Reading a helical surface: questions on a minibinder for a PhoU domain protein

One arginine stands out at this site: it sits on a loop, while the target residues around it lie on helices and are mostly greasy, with alanine, valine, isoleucine, leucine and phenylalanine prominent. The target is a PhoU domain-containing protein from Actinoalloteichus hoggarensis, and the binder is a minibinder of 77 residues. Every structure and every verdict below comes from prediction; none has been measured.

Target sequence: MSVTDVVQQLRHAYSRLTTARQAAMVAENAIDEGRDVFDRDTMGSLRPQVDQICRLGRDAADDVRLAHIAIVAAQQFIDDYCVAVAGRGLAEFTPALGPSTARSGTPTALEAAPTDTGSPPNTNADRN
Starting binder sequence: MAKNAKKELKNALKMLKKKFKPDGDDDDKKKVIKKIAKMAEKILDIIDDDDEDESPFLPAAIAFLRRVLRVLERRAR

This is the structural model for those sequences.
């Protein structure tokens, strides 16, 4: 199988993951909005069914959130692979800010890119 | 409203699960939908066990499920 064939298959997988990512985002939002309304409408209730439904909604939102994170990670993995084998990623078709293009190739670790381990204690603690 | 809404939600969930049965091996979209359908099924079971529409949480639970299932139906397209 040629590199071109592999990249084409990964392009299809990336596209399906984009659809799944969008579905996860919309589903998470719908669940969270519904949970918020349900919590308001049932505030103060001592019915065990209310607590059960709250937990089910929370668990579902958490599951969707974890799935969304995994989908993003899979897309990043595919993009990194395409860069490694074909010299270019797939993210330019998908609206990403292009974190892989921010890399200065592989040799950035030479001097300016220290590890984030125990980071220099002198820098700002929350420049974020 | 409660009985018809419950049956309508159960039918919508059943159709959604059929629509997202495996037509690819590991479709991540279907995994997301399946998690939500599982939640909806469990909530519907709770509603069905209560059976009475005098419960104040029942309209809220139905509205919650309608919102979620309607979103999932759109994404099934």
């Amino acid at each position: 199988m040629s590199v071109t064939d592999v990249v084409q298959q990964l392009r299809h997988a990336y596209s399906r993951l984009t659809t799944a990512r969008q579905a996860a985002m919309v589903a998470e939002n719908a669940i969270d909005e519904g949970r918020d309304v349900f919590d308001r409408d049932t505030m103060g209730s001592l019915r065990p069914q209310v607590d059960q439904i709250c937990r089910l909604g929370r668990d579902a939102a958490d599951d969707v959130r974890l799935a969304h994170i995994a989908i993003v990670a899979a897309q990043q993995f595919i993009d990194d692979y395409c860069v490694a084998v074909a010299g270019r990623g797939l993210a330019e078709f998908t609206p990403a800010l292009g974190p892989s293009t921010a890399r200065s190739g592989t040799p950035t670790a030479l001097e300016a890119a220290p590890t984030d381990t125990g980071s220099p204690p002198n820098t700002n603690a929350d420049r974020n | 409203m409660a009985k018809n809404a419950k049956k309508e939600l159960k039918n919508a969930l059943k159709m959604l699960k059929k629509k997202f049965k495996p037509d690819g091996d590991d479709d991540d979209k279907k995994k997301v939908i399946k998690k939500i359908a599982k939640m909806a099924e469990k909530i519907l079971d709770i509603i069905d066990d209560d059976d009475e529409d005098e419960s104040p949480f029942l309209p809220a639970a139905i509205a919650f499920l309608r919102r979620v299932l309607r979103v999932l139906e759109r994404r099934a397209r």

That arginine is the target's Arg47, and in the starting model it forms a salt bridge with the binder's Asp50. The binder meets the target mainly through its helices 2 and 3. The starting design is the first reference. Each variant is built on the current reference and takes its place only if it is predicted to be better.

On helix 2, Ile43 lies against the target's Ile53 and Leu56. On helix 3, Val68 meets Ile31 and Leu72 meets Ala27. Compare the Ile43 to Glu, Val68 to Ile, Leu72 to Val variant with the reference: which is predicted to bind more tightly?

Result: The reference is, by prediction, and it stays. The variant has no dependable modelled placement, so there are no new contacts to read. A likely contributor is the charge of Glu43, set beside greasy Ile53 and Leu56.

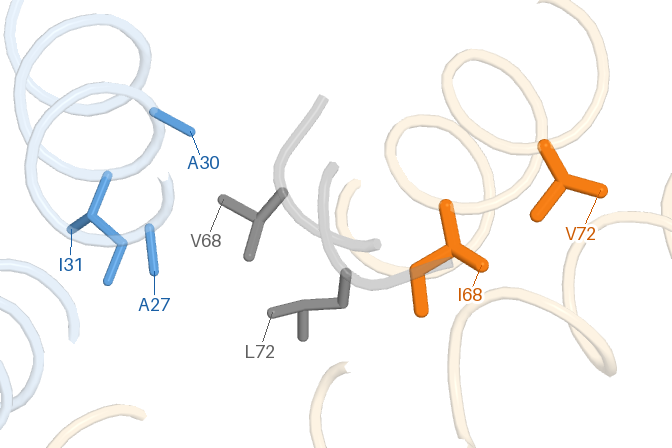
Val68 to Ile and Leu72 to Val laid onto the earlier design's pose, with old side chains gray, new ones orange and the target's Ala27, Ala30 and Ile31 blue. These views use one predicted model apiece and draw its polar contacts as dashes; only those that persist from model to model count as bonds in the text.

Three helix 3 residues change next. Phe57 covers the target's Arg47, Gln49, Val50 and Ile53; Phe64 covers Gly34, Arg35, Ile53 and Gly57; Arg67 pairs its charge with Glu33. Would you kindly say whether the Phe57 to Leu, Phe64 to Arg, Arg67 to Ala variant is a predicted gain or loss?

Result: Seemingly a loss in predicted binding, so the reference is kept. The model gives no trustworthy pose for the variant. Arg64 lacks the aromatic, greasy surface of Phe64, which may matter, though three replacements came together.

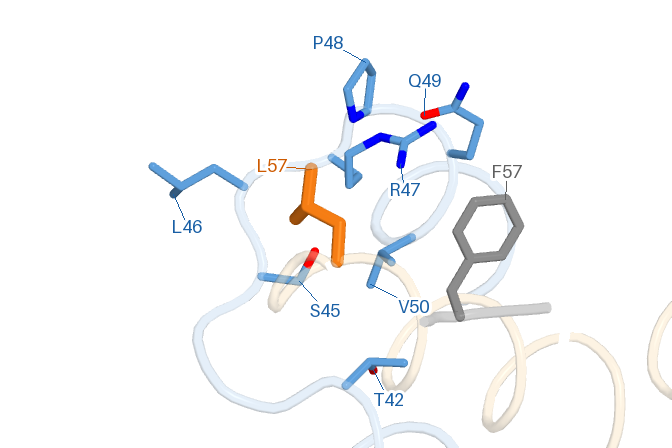
Phe57 to Leu laid onto the earlier design's pose, near the target's Arg47, Gln49 and Val50.

Lys42 and Ile46 sit on helix 2, the first against the target's Leu56, the second against Gln49, Gln52 and Ile53. Val68, on helix 3, touches Ile31. Is Lys42 to Glu, Ile46 to Leu, Val68 to Phe likely to make the binder stickier toward the target?

Result: No, it is predicted to be less sticky, and the reference stands. The new side chains cannot be placed with confidence. The old contacts don't show which replacement is at fault.

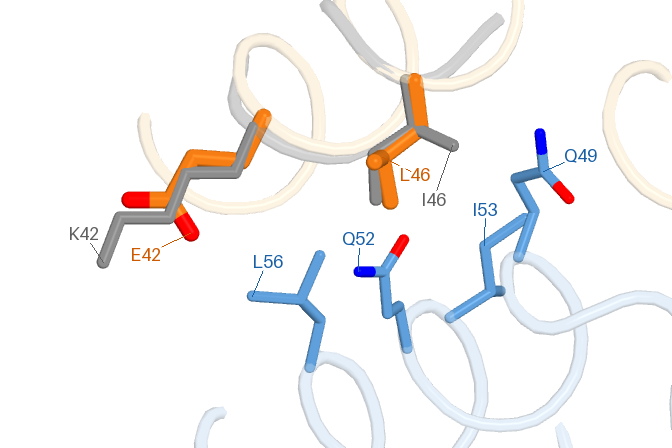
Ile46 to Leu and Lys42 to Glu, with the target's Gln49, Gln52, Ile53 and Leu56.

Asp27, on helix 2, only grazes the target's Arg16. Met39, on the same helix, lies on Leu56 and Ala60, and Phe64 still covers Gly34, Arg35, Ile53 and Gly57. Compare the Asp27 to Lys, Met39 to Asn, Phe64 to Asp variant with the reference: which is predicted to hold the target more tightly?

Result: The reference, according to the prediction, and it carries on. No reliable arrangement emerges for the variant. Asp64 is small and charged where an aromatic ring had been, a plausible cost, but one that can't be separated from the other two.

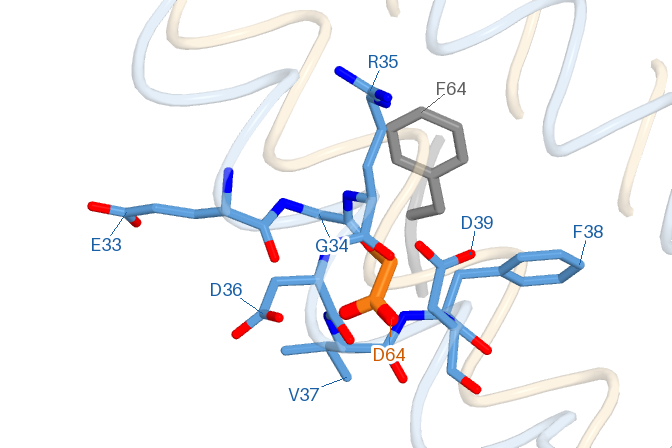
Phe64 to Asp laid onto the earlier design's pose, near the target's Gly34, Arg35 and Phe38.

On helix 3, Phe57 spans the target's Arg47, Gln49, Val50 and Ile53, Ala60 rests on Phe38, and Ala61 comes only lightly near Phe38 and Ile53. Is the Phe57 to His, Ala60 to Tyr, Ala61 to Lys variant a predicted gain or a loss?

Result: A loss, it seems, in predicted binding; the reference is unchanged. The modelled contacts are too uncertain to interpret. Lys61 may contribute by bringing a charge toward greasy Phe38 and Ile53.

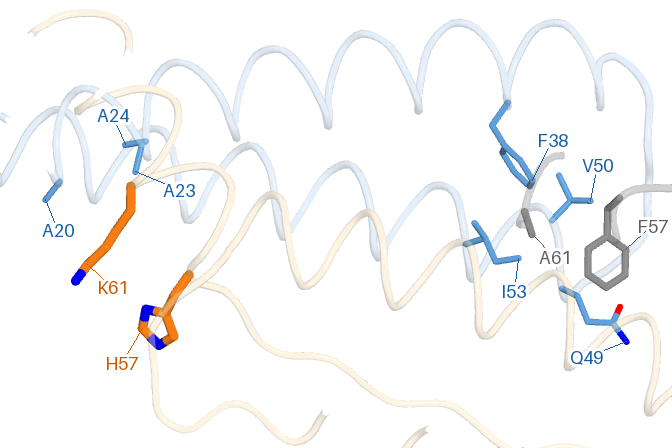
Phe57 to His and Ala61 to Lys laid onto the earlier design's pose, with target residues including Phe38, Gln49, Val50 and Ile53.

Val32 and Met39 are on helix 2: Val32 touches the target's Ala24 and Val64, Met39 touches Leu56 and Ala60. Arg75, on helix 3, lies along Val26. Is Val32 to Glu, Met39 to Trp, Arg75 to Phe likely to make the binder stickier?

Result: No, less sticky by prediction, and the reference remains. The variant's contacts stay unresolved. A charged Glu32 facing Ala24 and Val64 is a probable mismatch, though not an isolated one.

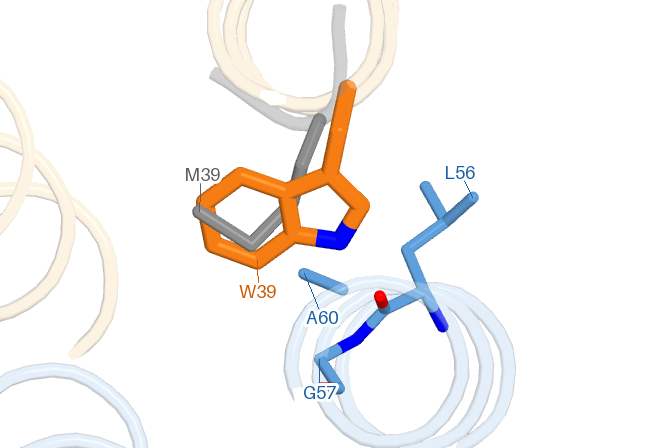
Met39 to Trp, with the target's Leu56, Gly57 and Ala60.

Now a replacement made alone. Lys42, on helix 2, lies against the target's Leu56. Compare the Lys42 to Leu variant with the reference: which is predicted to bind more tightly?

Result: The reference is, in the prediction, and it is retained. No firm pose is available for Leu42. A greasy side chain might be expected to suit Leu56, so the contacts don't explain this result.

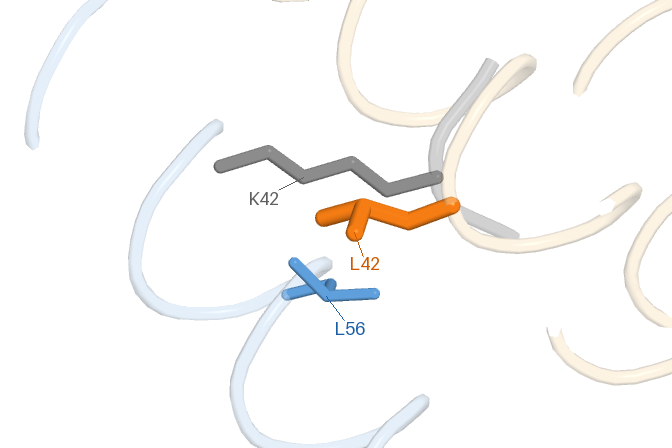
Lys42 to Leu laid onto the earlier design's pose, near the target's Leu56.

Ile43 meets the target's Ile53 and Leu56 from helix 2, Asp50 holds its salt bridge to Arg47 from a loop, and Val68 meets Ile31 from helix 3. Would you call the Ile43 to Phe, Asp50 to Asn, Val68 to Ile variant a predicted gain or a loss?

Result: Probably a loss, on the prediction, so the reference holds. The variant's interface can't be read with confidence. Asn50 has no charge to pair with Arg47, which may account for part of the drop.

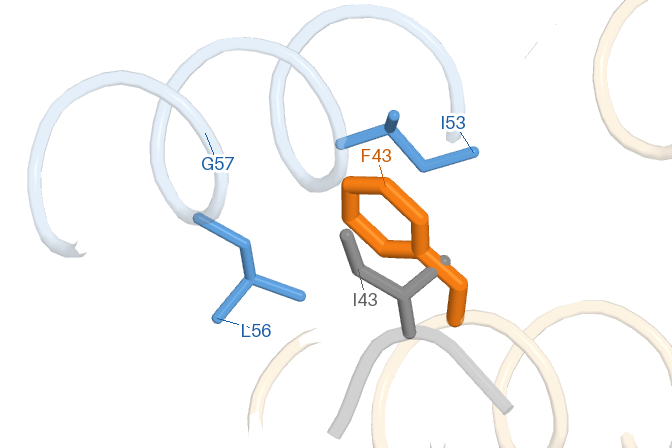
Ile43 to Phe, with the target's Ile53, Leu56 and Gly57.

Two helix 2 residues change here, Lys42 beside the target's Leu56 and Ile43 beside Ile53 and Leu56, along with Phe64 of helix 3, which touches Gly34, Arg35, Ile53 and Gly57. Is Lys42 to Glu, Ile43 to Phe, Phe64 to Asp likely to make the binder stickier?

Result: No, the predicted outcome is a less sticky binder, and the reference stays in place. Its side chains have no settled positions in the model. Losing the aromatic surface of Phe64 is again a reasonable suspect, not a proven one.

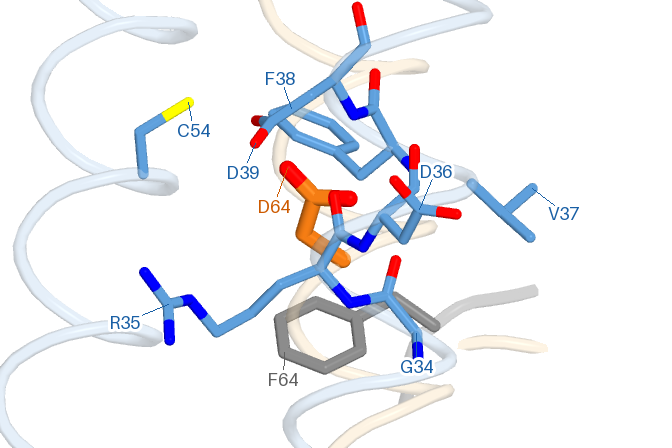
Phe64 to Asp laid onto the earlier design's pose, with target residues including Gly34, Arg35 and Phe38.

Ile43 lies on the target's Ile53 and Leu56, and Ile46, further along helix 2, on Gln49, Gln52 and Ile53. Phe57 of helix 3 covers Arg47, Gln49, Val50 and Ile53. Compare the Ile43 to Leu, Ile46 to Lys, Phe57 to Pro variant with the reference: which is the predicted tighter binder?

Result: The reference, as predicted, and it goes forward. The variant yields no pose worth reading in detail. Lys46 would set a charge near greasy Ile53, one possible reason among three replacements.

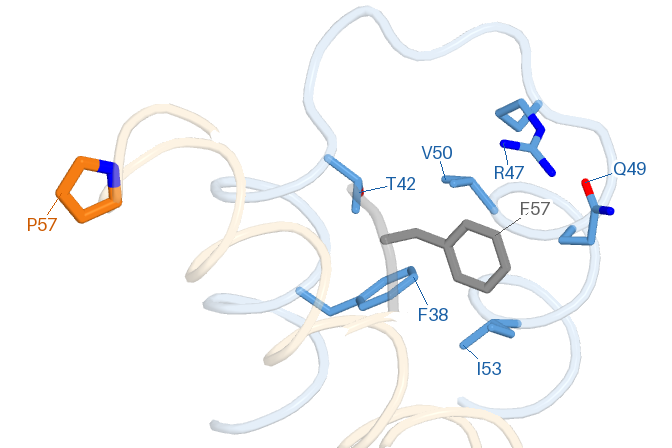
Phe57 to Pro laid onto the earlier design's pose, near the target's Phe38, Arg47, Gln49, Val50 and Ile53.

All three positions here are on helix 2. Lys35 lies against the target's Asp63, Met39 against Leu56 and Ala60, and Ile46 against Gln49, Gln52 and Ile53. Is the Lys35 to Arg, Met39 to Asn, Ile46 to Leu variant a predicted gain or loss?

Result: Seemingly a loss in predicted binding; the reference is kept. The new contacts are left undetermined. Arg35 keeps the positive charge, so polar Asn39 against Leu56 and Ala60 is perhaps the likelier problem.

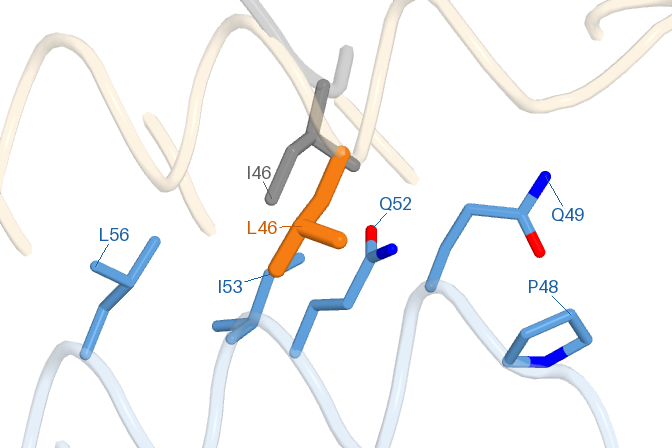
Ile46 to Leu laid onto the earlier design's pose, with target residues including Gln49, Gln52 and Ile53.

Helix 3 supplies all three positions this time. Ala61 sits loosely near the target's Phe38 and Ile53, Arg67 makes its salt bridge with Glu33, and Val71 touches Ala30. Is Ala61 to Glu, Arg67 to Pro, Val71 to Asn likely to make the binder stickier?

Result: No, likely less sticky, by prediction, and the reference survives. The model can't fix the variant's position. Glu61 would bring a charge to a greasy neighborhood, which may hurt, but the others could matter too.

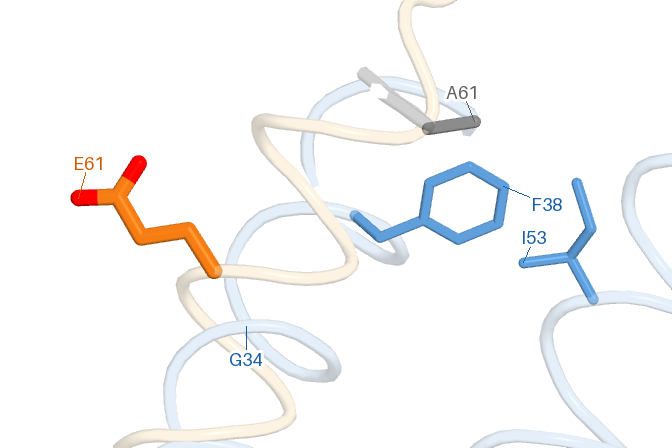
Ala61 to Glu laid onto the earlier design's pose, near the target's Gly34, Phe38 and Ile53.

Val32, on helix 2, touches the target's Ala24 and Val64. On helix 3, Phe57 covers Arg47, Gln49, Val50 and Ile53, while Ala61 has slight contact with Phe38 and Ile53. Compare the Val32 to Met, Phe57 to Asn, Ala61 to Ile variant with the reference: which has the tighter predicted grip?

Result: The reference has, in this prediction, and it is not replaced. No contacts can be assigned securely to the variant. Asn57 is smaller and more polar than Phe57, so it probably covers Val50 and Ile53 less well.

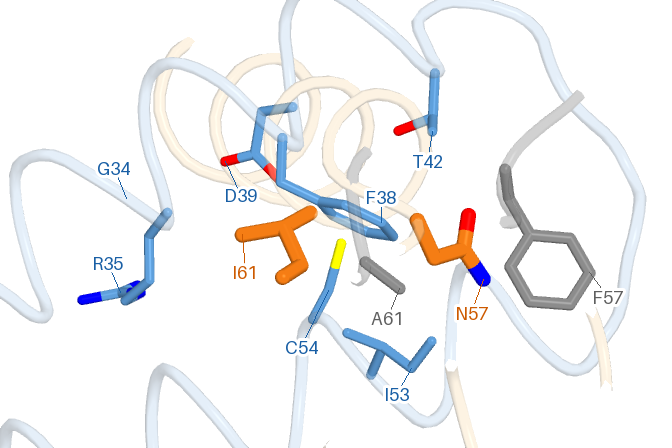
Phe57 to Asn and Ala61 to Ile laid onto the earlier design's pose, with target residues including Phe38, Thr42 and Ile53.

Ile36, on helix 2, lies among the target's Ala27, Ile31 and Val64. Phe57 and Phe64, on helix 3, cover Arg47, Gln49, Val50 and Ile53, and Gly34, Arg35, Ile53 and Gly57, respectively. Is the Ile36 to Pro, Phe57 to Leu, Phe64 to Ser variant a predicted gain or a loss?

Result: It looks like a loss in predicted binding, and the reference continues. The variant's pose is too doubtful to describe. Ser64 is small and polar, a poor stand-in for an aromatic ring, though it isn't tested alone.

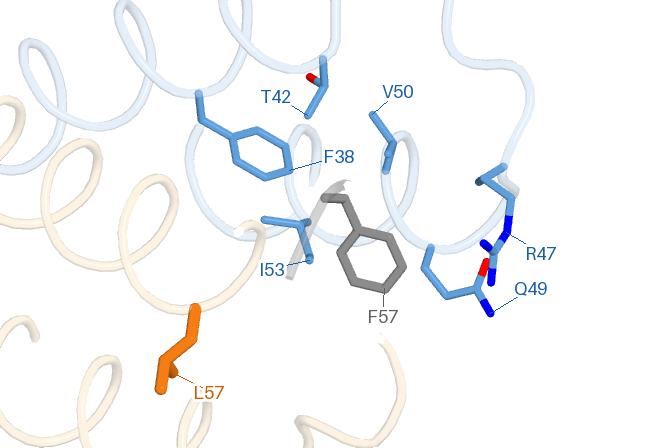
Phe57 to Leu laid onto the earlier design's pose, with target residues including Phe38, Arg47, Gln49 and Val50.

Ala61 of helix 3, which makes only slight contact with the target's Phe38 and Ile53, now changes by itself. Is Ala61 to Glu likely to make the binder stickier?

Result: No, less sticky, the prediction says, so the reference is unchanged. Glu61 has no dependable placement. With nothing else altered, the replacement itself accounts for the predicted loss, probably because a larger, charged side chain suits Phe38 and Ile53 poorly.

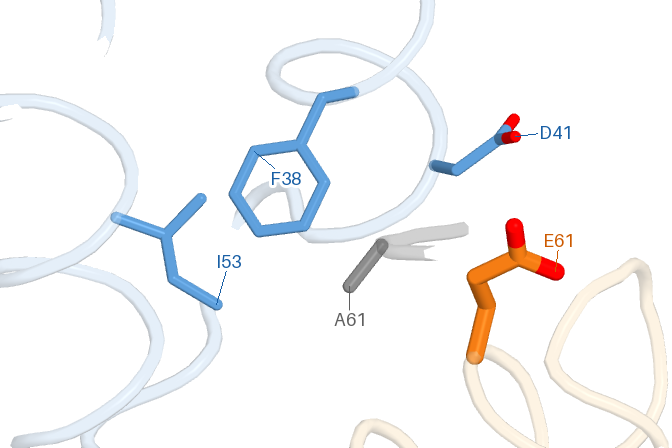
Ala61 to Glu laid onto the earlier design's pose, near the target's Phe38, Asp41 and Ile53.

Lys35, on helix 2, is also changed alone. It rests against the target's Asp63, with no salt bridge seen in the model. Compare the Lys35 to Ile variant with the reference: which is predicted to bind more tightly?

Result: The Lys35 to Ile variant is, by a large predicted margin, and it becomes the new reference. Ile35 touches Ala60 and Val64 as well as Asp63. Elsewhere, Arg67 gains Gly34 and Leu72 gains Ala30. Greasy Ile35 probably suits Ala60 and Val64 better than a charged lysine does.

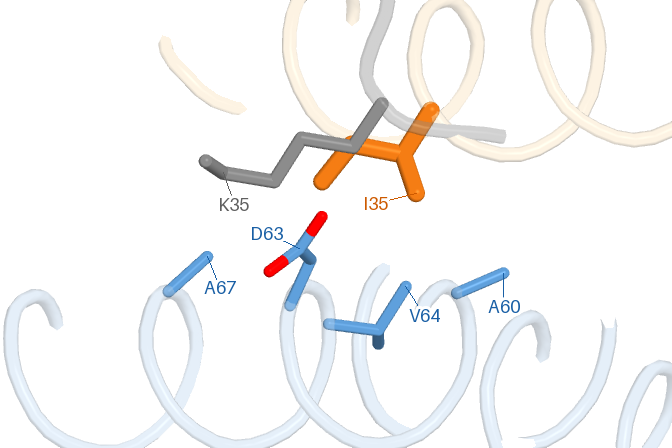
Lys35 to Ile, with the target's Ala60, Asp63, Val64 and Ala67.

From this reference, Glu54 sits in a loop without steady target contact. On helix 3, Arg67 touches the target's Glu33 and Gly34, with a salt bridge to Glu33, and Arg75 touches Val26. Is the Glu54 to Asp, Arg67 to Ile, Arg75 to Leu variant a predicted gain or a loss?

Result: Seemingly a gain in predicted binding, and the variant becomes the reference. Ile67 gives up the salt bridge but adds Ala30 and Val37 to its contacts; Leu75 adds Ala23; Asp54 still has no steady contact. Val71 gains Val26, while Ile36 loses Ile31, Ala60 loses Asp41 and Val68 loses Ala30. Added greasy contact on helix 3 may outweigh the lost charge pair, but the replacements aren't separated.

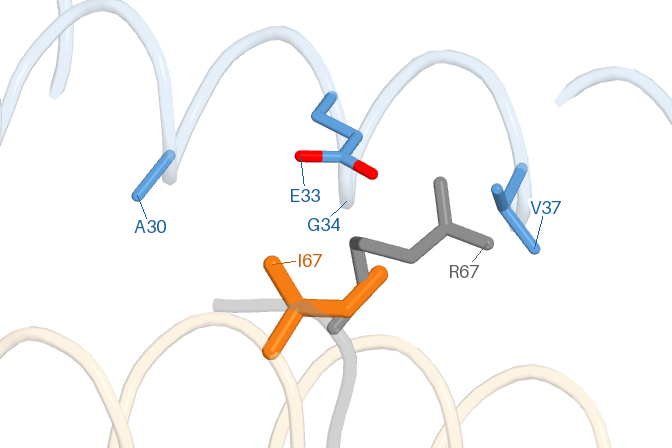
Arg67 to Ile, with the target's Ala30, Glu33, Gly34 and Val37.

In the updated reference, Ile36 of helix 2 touches the target's Ala27. On helix 3, Phe57 covers Arg47, Gln49, Val50 and Ile53, and Val71 touches Val26 and Ala30. Is Ile36 to Leu, Phe57 to Leu, Val71 to Thr likely to make the binder stickier?

Result: Yes, likely stickier, by prediction, and this variant is carried forward. Leu36 touches Ile31 as well as Ala27. Leu57 keeps Gln49 and Val50, gains Phe38, and loses Arg47 and Ile53. Thr71 keeps both of its neighbors. Leu36's added greasy contact may help, but the gain belongs to the three together.

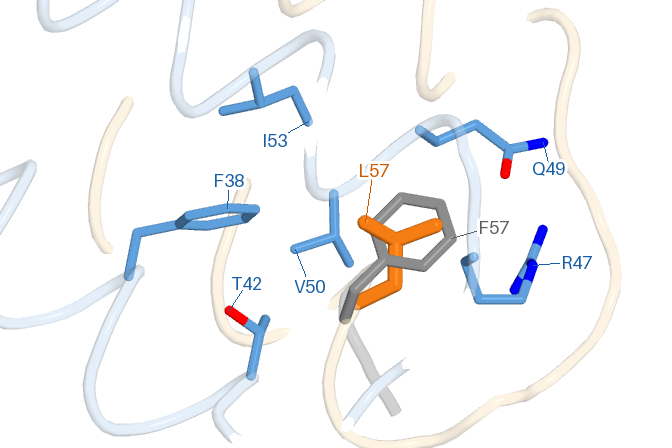
Phe57 to Leu, with target residues including Phe38, Arg47, Gln49 and Val50.

This last variant is the overall best, predicted to be far better than the starting design. It carries seven replacements: Lys35 to Ile, Ile36 to Leu, Glu54 to Asp, Phe57 to Leu, Arg67 to Ile, Val71 to Thr and Arg75 to Leu.

Final binder sequence: MAKNAKKELKNALKMLKKKFKPDGDDDDKKKVIKILAKMAEKILDIIDDDDEDDSPLLPAAIAFLRIVLRTLERLAR

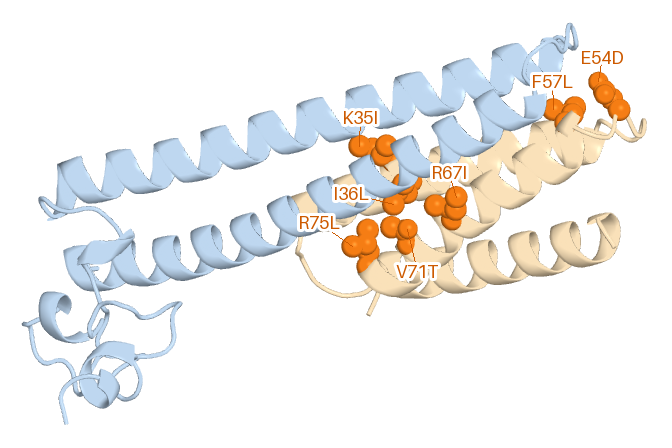
The whole final complex, with the target pale blue, the binder pale orange and the side chains that differ from the start shown as orange spheres.

What does this target want from a binder? The predictions favor a greasy helix 2: Val32, Ile35, Leu36, Met39, Ile43 and Ile46 lie along the target's alanines, valines, isoleucines and Leu56. The clearest lesson is at position 35, where isoleucine alone brings a large predicted gain. Lys42 is best left as lysine, since leucine alone is predicted to be worse, for reasons the contacts don't reveal.

On helix 3, Phe64 is worth keeping: arginine, aspartate and serine all appear there in losing variants, though always in company. Position 57 accepts leucine in the final design, yet leucine also appears in two losing variants, both of which alter Phe64 too. Isoleucine at 67 and leucine at 75 look favorable as part of a winning set, and threonine is tolerated at 71. Ala61 should stay small and uncharged, as glutamate alone is predicted to weaken binding.

Near the target's Arg47, the predictions favor acidic side chains: in the final model, Asp50 and Glu52 both form salt bridges with it. Elsewhere, the main thing to avoid is placing charge against the greasy helices, though most of the evidence for that comes from replacements made together.